# Reading a nanobody interface on a fructose phosphotransferase

The target, protein-N(pi)-phosphohistidine--D-fructose phosphotransferase from Vibrionaceae, or possibly one domain of it: MRIVAITACPTGIAHTYMAADKLTETAKKLGITIKVETQGAMGIENRLTEQDVERADIVILAADINVEQSDRFNKHRCLEVSIQDALQHPRRIFSQCQQLLLTHQ

The starting binder, a nanobody of 118 residues: QVQLVESGGGLVQPGGSLRLSCVDSRSPFSILEANWYRQAPGKERELVAALSSDGTTKYADSVKGRFTISRDNAKNTVYLQMRDLKPEDTAVYYCNLILKRFRLRLPWGQGTQVTVSS

Computed backbone of the complex, before any changes:
């Protein structure tokens, strides 16, 4: 299972980067391939490439604000979660991703 | 794959009416929120109508009083009723659905063409 994610919050500082770290760490423990783009106060970092998005099975939008350049994900199912969910319940988010893949396979 | 299907577009004279439909036939989840967008040649995609989870509707100023968004939960279908159509309403219309259980936003469909000309 290959996942791409975006984290974004209104302040764009601690929680955006903490959520990205949490998702990355949890996916590694679960053996899930992930790349996380952050859209914080410093702008877009670790930007998802066209190939990253094309290869993804599911997109996670861990955002409390509108995600920039969301047209990149028009062809994908997007699981929308809060920054708080990404911080506190990352395993649940990946469990939901696994359920979604089984439902459509 | 999960695919939205928009339909109901066509060629119509000014002052005419069309009803667009949007259905997701492959997902077992119910519709939570729905939006209709349109994109005219050379322009950016714009929001036309929105149906929120609490049943609240919202419309672009250019279509207020002429367009109505609605849904039929039994058919898992969203509609855009368009009345008093004008040439400036000419565009490809796209549906965007968010489904229940996980706030799952579906991929965009191909859209349906609406052409208003005399």

The site centres on target residues F73 to E80, together with a helix bearing Q96, Q99, L100 and T103 and the tail that follows, H104 and Q105. The binder's third variable loop, CDR3, pairs backbone to backbone with target C78 and E80, while its first, CDR1, lies near the end of the helix. Numbering is sequential along each chain and follows no antibody scheme.

All structures and outcomes here are computed predictions, and no binding has been measured. Each step makes replacements in the baseline, the best binder design so far.

## CDR3 and the neighbouring CDR1

Step 1. Does P to L at position 107 improve predicted binding to the target?

Prediction: No, it makes binding far worse. Binder P107 rests against target K75, H76 and R77, and with leucine the binder has no reliable placement. Proline's ring restricts the backbone, so it plausibly sets the shape that fits this target loop.

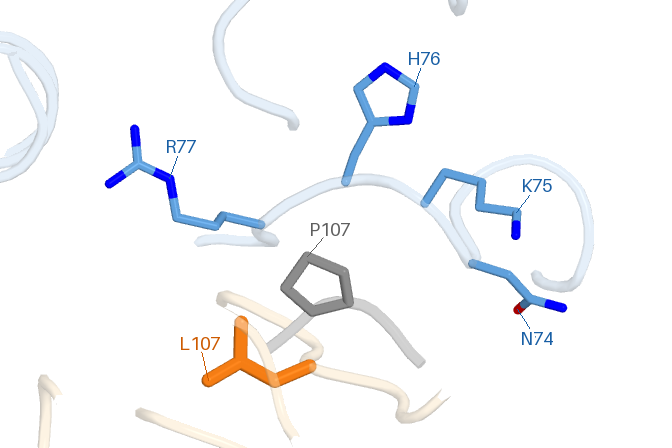
P to L at position 107, overlaid on the baseline pose, with the old side chain gray, the new one orange and target N74 to R77 blue. Here and below, any dashes link polar atoms that lie close in one sampled model; the discussion ignores those that don't recur across predictions.

Step 2. Is the variant with R to K at position 26 and L to I at position 106 expected to bind worse than the baseline?

Prediction: Yes, it is worse. Binder R26 only grazes target H104, as binder L106 does target H76. Both replacements are conservative, yet the pose becomes uncertain, which such faint contacts do not explain.

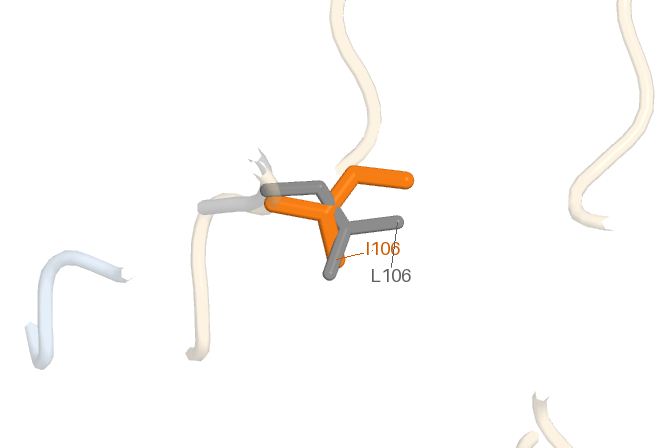
L to I at position 106, with no target residue close enough to draw.

Step 3. Are S to A at position 27 and P to I at position 107 likely to harm modelled binding?

Prediction: Yes, likely very harmful. Binder S27 merely brushes target H104, whereas binder P107 sits against the target loop, and the variant cannot be placed confidently. Step 1 makes the lost proline the natural suspect, though the alanine may contribute.

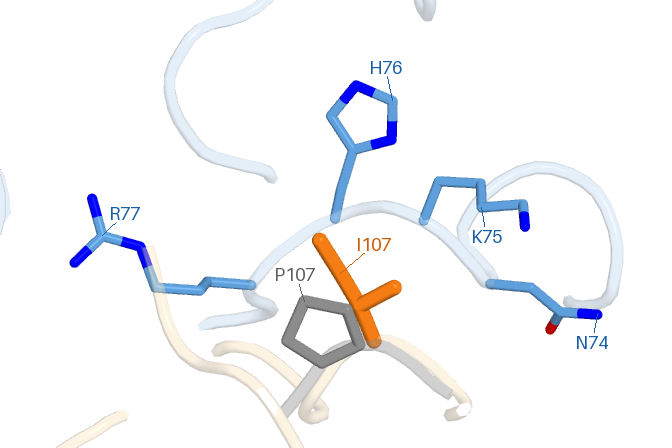
P to I at position 107, overlaid on the baseline pose beside target N74 to R77.

Step 4. With F to V at position 29 and I to P at position 98, is the binder predicted to hold the target more tightly than the baseline does?

Prediction: No; binding is far weaker. In the baseline, binder F29 leans on target L100 and binder I98 just reaches target E80. The variant has no dependable pose. Valine may be too short to reach the leucine, or proline may distort the base of CDR3.

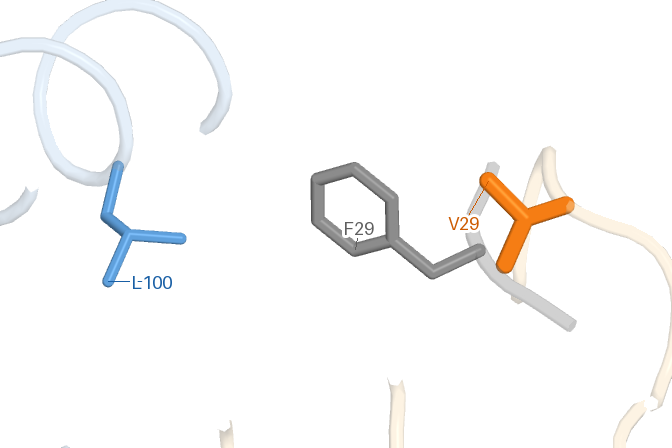
F to V at position 29, beside target L100.

Step 5. Do S to N at position 27 and R to Q at position 105 improve computed binding?

Prediction: No, they make it far worse. Binder S27 makes little contact, but binder R105 has a backbone hydrogen bond with target C78 and a salt bridge with target E80. Glutamine could keep the first but lacks the charge for the second, one possible reason the pose becomes unreliable.

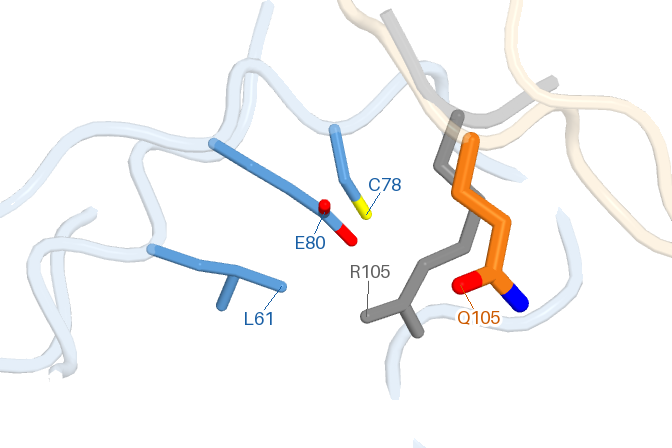
R to Q at position 105, overlaid on the baseline pose near target L61, C78 and E80.

## The target's helix and tail

Step 6. Is the variant with F to W at position 102 predicted to bind worse than the baseline?

Prediction: Yes, it is worse. Binder F102 nestles among target L79, Q96, Q99 and L100, and with tryptophan no clear pose emerges. Both are aromatic, so the larger ring system may simply fit this hollow poorly.

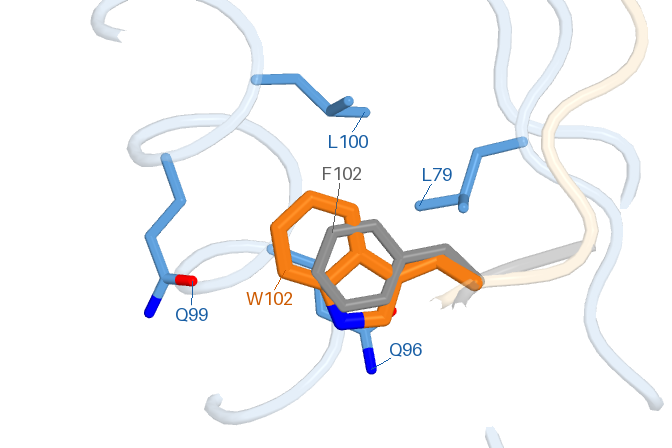
F to W at position 102, among target L79, Q96, Q99 and L100.

Step 7. Are P to I at position 28 and K to G at position 100 likely to harm predicted binding?

Prediction: No, likely beneficial, and both enter the baseline. Binder P28 lies against target T103, whereas I28 lightly touches target Q105, and binder V2 shifts from target H104 to Q105. Binder position 100 has no steady contact before or after. Removing proline and adding glycine both free the backbone, which may let the loops settle, but neither can be credited alone.

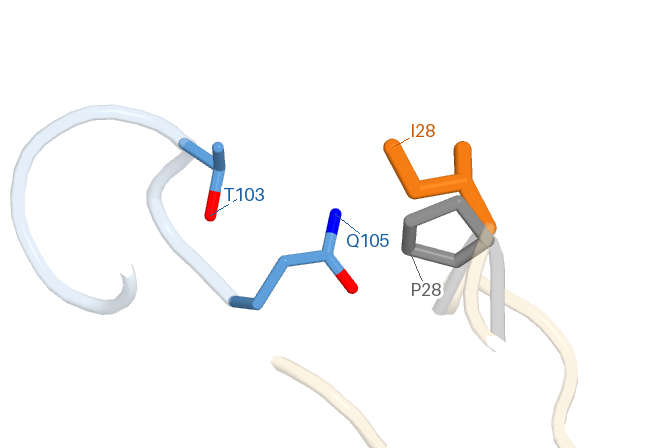
P to I at position 28, near target T103 and Q105.

## The rim and the strand around target E80

Step 8. With S to D at position 30 and E to S at position 33, is binding expected to be tighter than the baseline's?

Prediction: No; it is far weaker. Neither original binder residue holds a steady contact with the target, yet the variant cannot be placed reliably. The contacts offer no explanation.

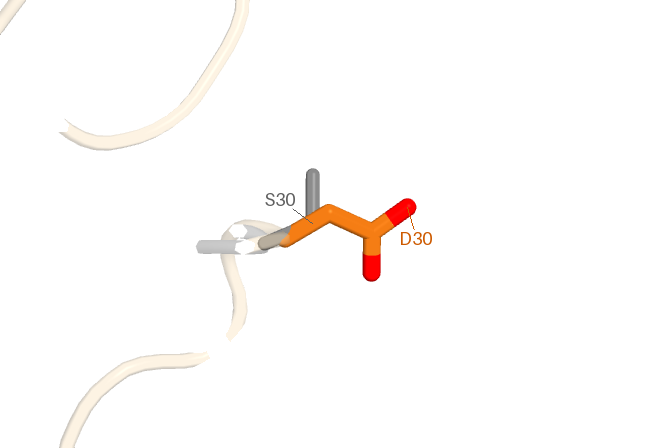
S to D at position 30, with no target residue close enough to draw.

Step 9. Does I to T at position 98 improve modelled binding?

Prediction: No, it makes binding far worse. Binder I98 only skims target E80, but this single replacement leaves the pose in doubt. Perhaps the larger, nonpolar isoleucine supports the shape of CDR3, which would also fit step 4.

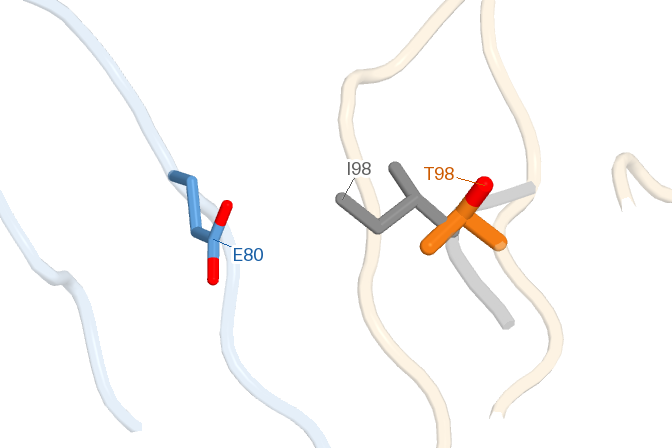
I to T at position 98, beside target E80.

Step 10. Is the variant with R to Q at position 101 and R to L at position 105 computed to bind worse than the baseline?

Prediction: Yes, it is worse. In this baseline, binder R101 hydrogen-bonds to target Q99, while binder R105 pairs with the backbone of target C78 and the charge of E80. The variant's placement is uncertain. As in step 5, losing the salt bridge may matter, but a second replacement again clouds the cause.

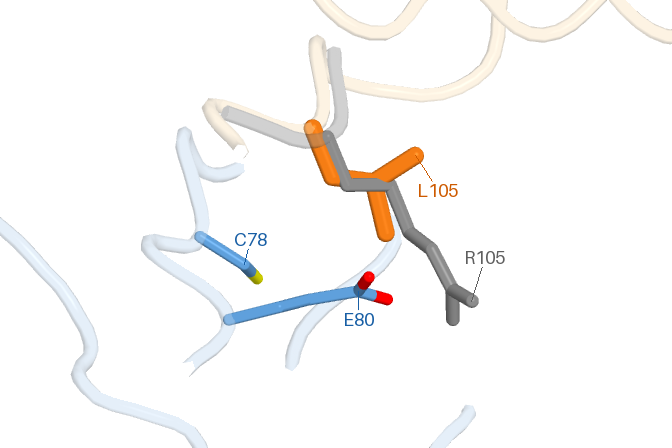
R to L at position 105, beside target C78 and E80.

## The surface around target L100

Step 11. Are F to L at position 29 and F to S at position 102 likely to harm predicted binding?

Prediction: Yes, likely very harmful. Both binder rings cover target L100, with F29 also meeting target Q105 and F102 meeting target Q96 and Q99. Without them there is no trustworthy pose. The smaller side chains, especially polar serine, probably cover this nonpolar patch less well.

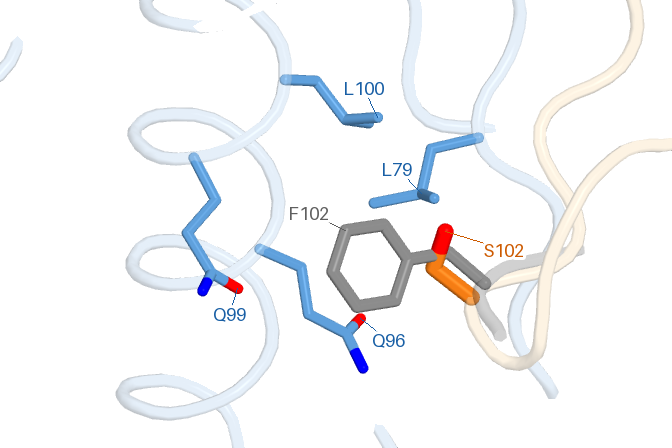
F to S at position 102, among target L79, Q96, Q99 and L100.

Step 12. With F to Y at position 29 and R to E at position 101, is the variant predicted to bind more tightly than the baseline?

Prediction: Yes, far more tightly, and both replacements are kept. Binder Y29 preserves the ring's contacts with target L100 and Q105. Binder E101 gives up the hydrogen bond to target Q99 and finds no steady partner, so contacts do not explain the gain. Tyrosine's hydroxyl may suit the patch's polar edge, or glutamate may ease repulsion within the arginine-rich CDR3.

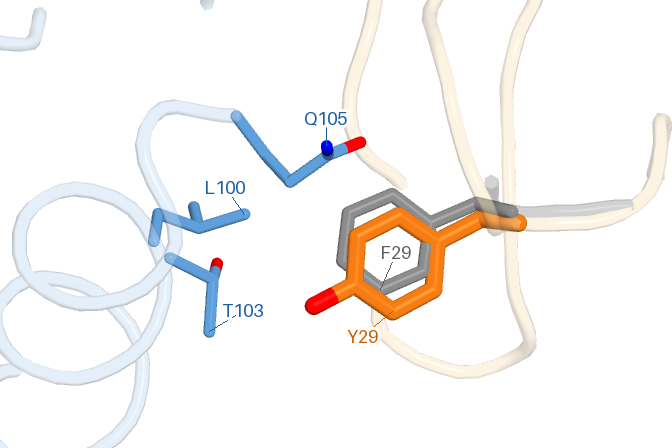
F to Y at position 29, near target L100, T103 and Q105.

Step 13. Do Y to K at position 29 and I to Y at position 98 improve computed binding?

Prediction: No, they make it far worse. Binder K29 loses the ring's hold on target L100 and Q105. Binder Y98 presses against target E80 and hydrogen-bonds to it, while binder R105 trades its salt bridge with E80 for a hydrogen bond to the backbone of target F73. The new contacts apparently fail to repay what is lost.

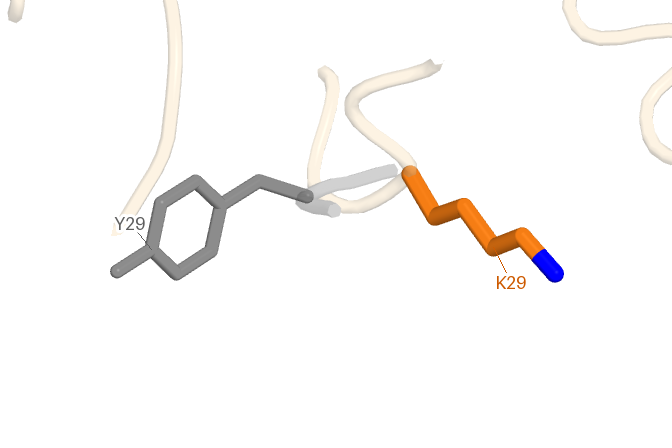
Y to K at position 29, with the old binder overlaid on the new pose and no target residue close enough to draw.

Step 14. Is the variant with Y to F at position 29 and E to P at position 33 expected to bind worse than the baseline?

Prediction: Yes, far worse. Binder Y29 rests on target L100 and Q105, binder E33 has no steady contact, and the variant lacks a convincing pose. Earlier baselines accommodate F29, so suspicion falls on proline straining the backbone, although the hydroxyl's value remains untested on its own.

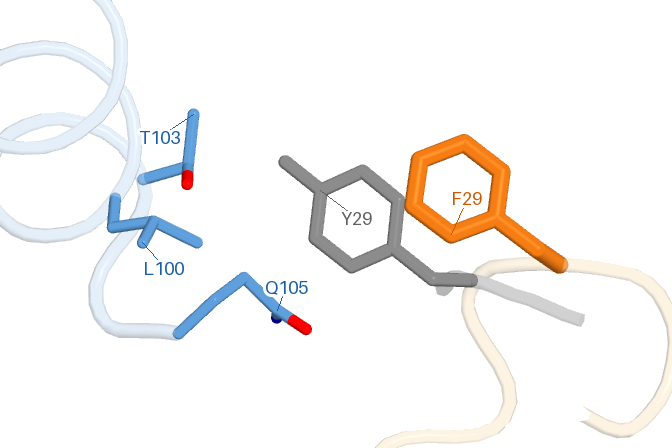
Y to F at position 29, overlaid on the baseline pose near target L100, T103 and Q105.

## CDR3 along the target's strand and loop

Step 15. Are R to V at position 103 and P to K at position 107 likely to harm modelled binding?

Prediction: Yes, likely very harmful. Binder R103 holds target E80 by a backbone hydrogen bond and a salt bridge, and valine cannot form the latter. Lysine removes the proline ring and brings positive charge near target K75 and R77. Either change could explain why no reliable pose remains.

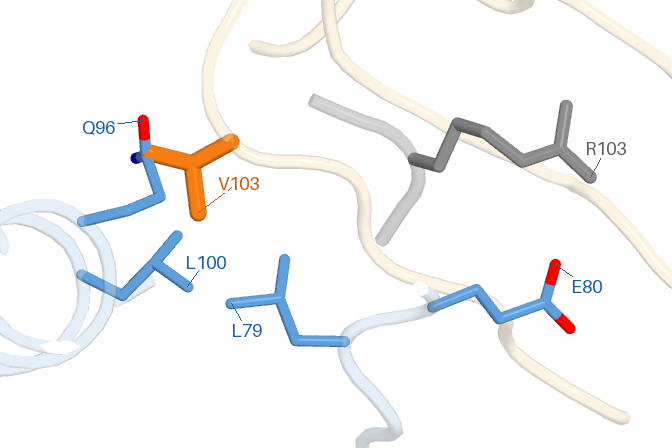
R to V at position 103, overlaid on the baseline pose near target L79, E80, Q96 and L100.

Step 16. With L to V at position 106, is the variant predicted to bind more tightly than the baseline?

Prediction: Yes, it binds more tightly, and the replacement is kept. Binder L106 grazes target H76, whereas V106 has no steady contact. The gains appear elsewhere: binder Q1 now lies against target R77, hydrogen-bonds to it, and makes a backbone hydrogen bond with target H104. Valine favors extended backbones and may adjust how the binder sits. Isoleucine shares that preference, but in step 2 it comes with another replacement and a different baseline.

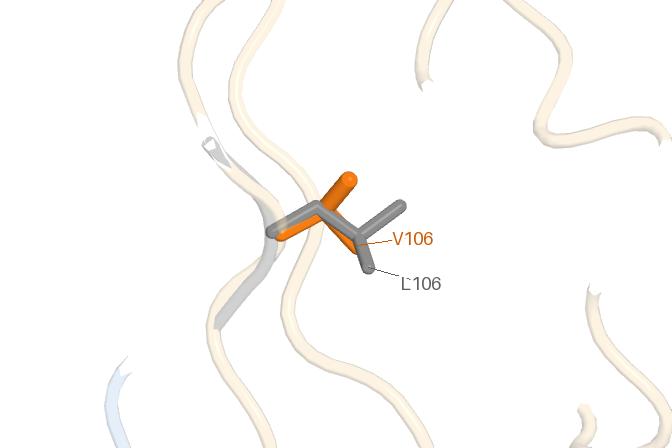
L to V at position 106, with no target residue close enough to draw.

## The whole interface

The best design overall comes from step 16: QVQLVESGGGLVQPGGSLRLSCVDSRSIYSILEANWYRQAPGKERELVAALSSDGTTKYADSVKGRFTISRDNAKNTVYLQMRDLKPEDTAVYYCNLILGEFRLRVPWGQGTQVTVSS

It carries P to I at position 28, F to Y at position 29, K to G at position 100, R to E at position 101 and L to V at position 106. Its interface is confidently modelled, and its predicted binding is far better than the starting design's.

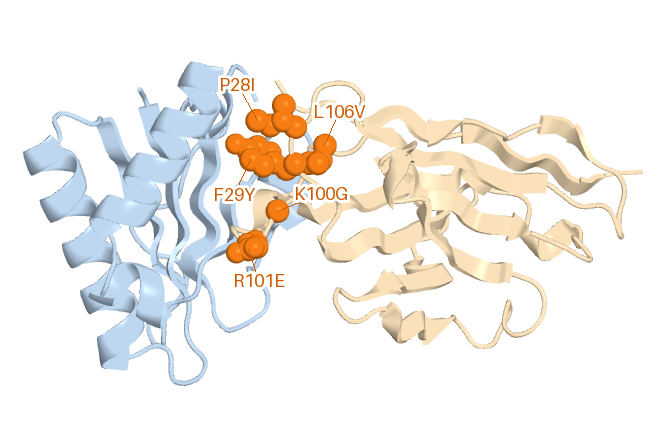
The final complex, with the target pale blue, the binder pale orange and side chains that differ from the start as orange spheres.

What does this target want from a binder? The predictions favor an extended CDR3 in which binder R103 and R105 pair with the backbone of target E80 and C78. Arginine is the safer choice at both, although neither is replaced alone and only R103 keeps its salt bridge in the final model. They also favor proline at binder position 107, against target K75 to R77, next to the unvaried binder W108, which hydrogen-bonds to target N74.

Around target L100, they favor nonpolar cover from binder F102, the unvaried L104 and an aromatic ring at position 29. Binder Q1, V2, R26 and I28 hold the target's tail, largely through backbone hydrogen bonds.

The predictions argue against removing binder P107, enlarging F102 to tryptophan, giving up the rings at 29 and 102, or replacing I98 despite its faint contact. Every predicted gain preserves the central CDR3 contact residues and comes from replacements around them.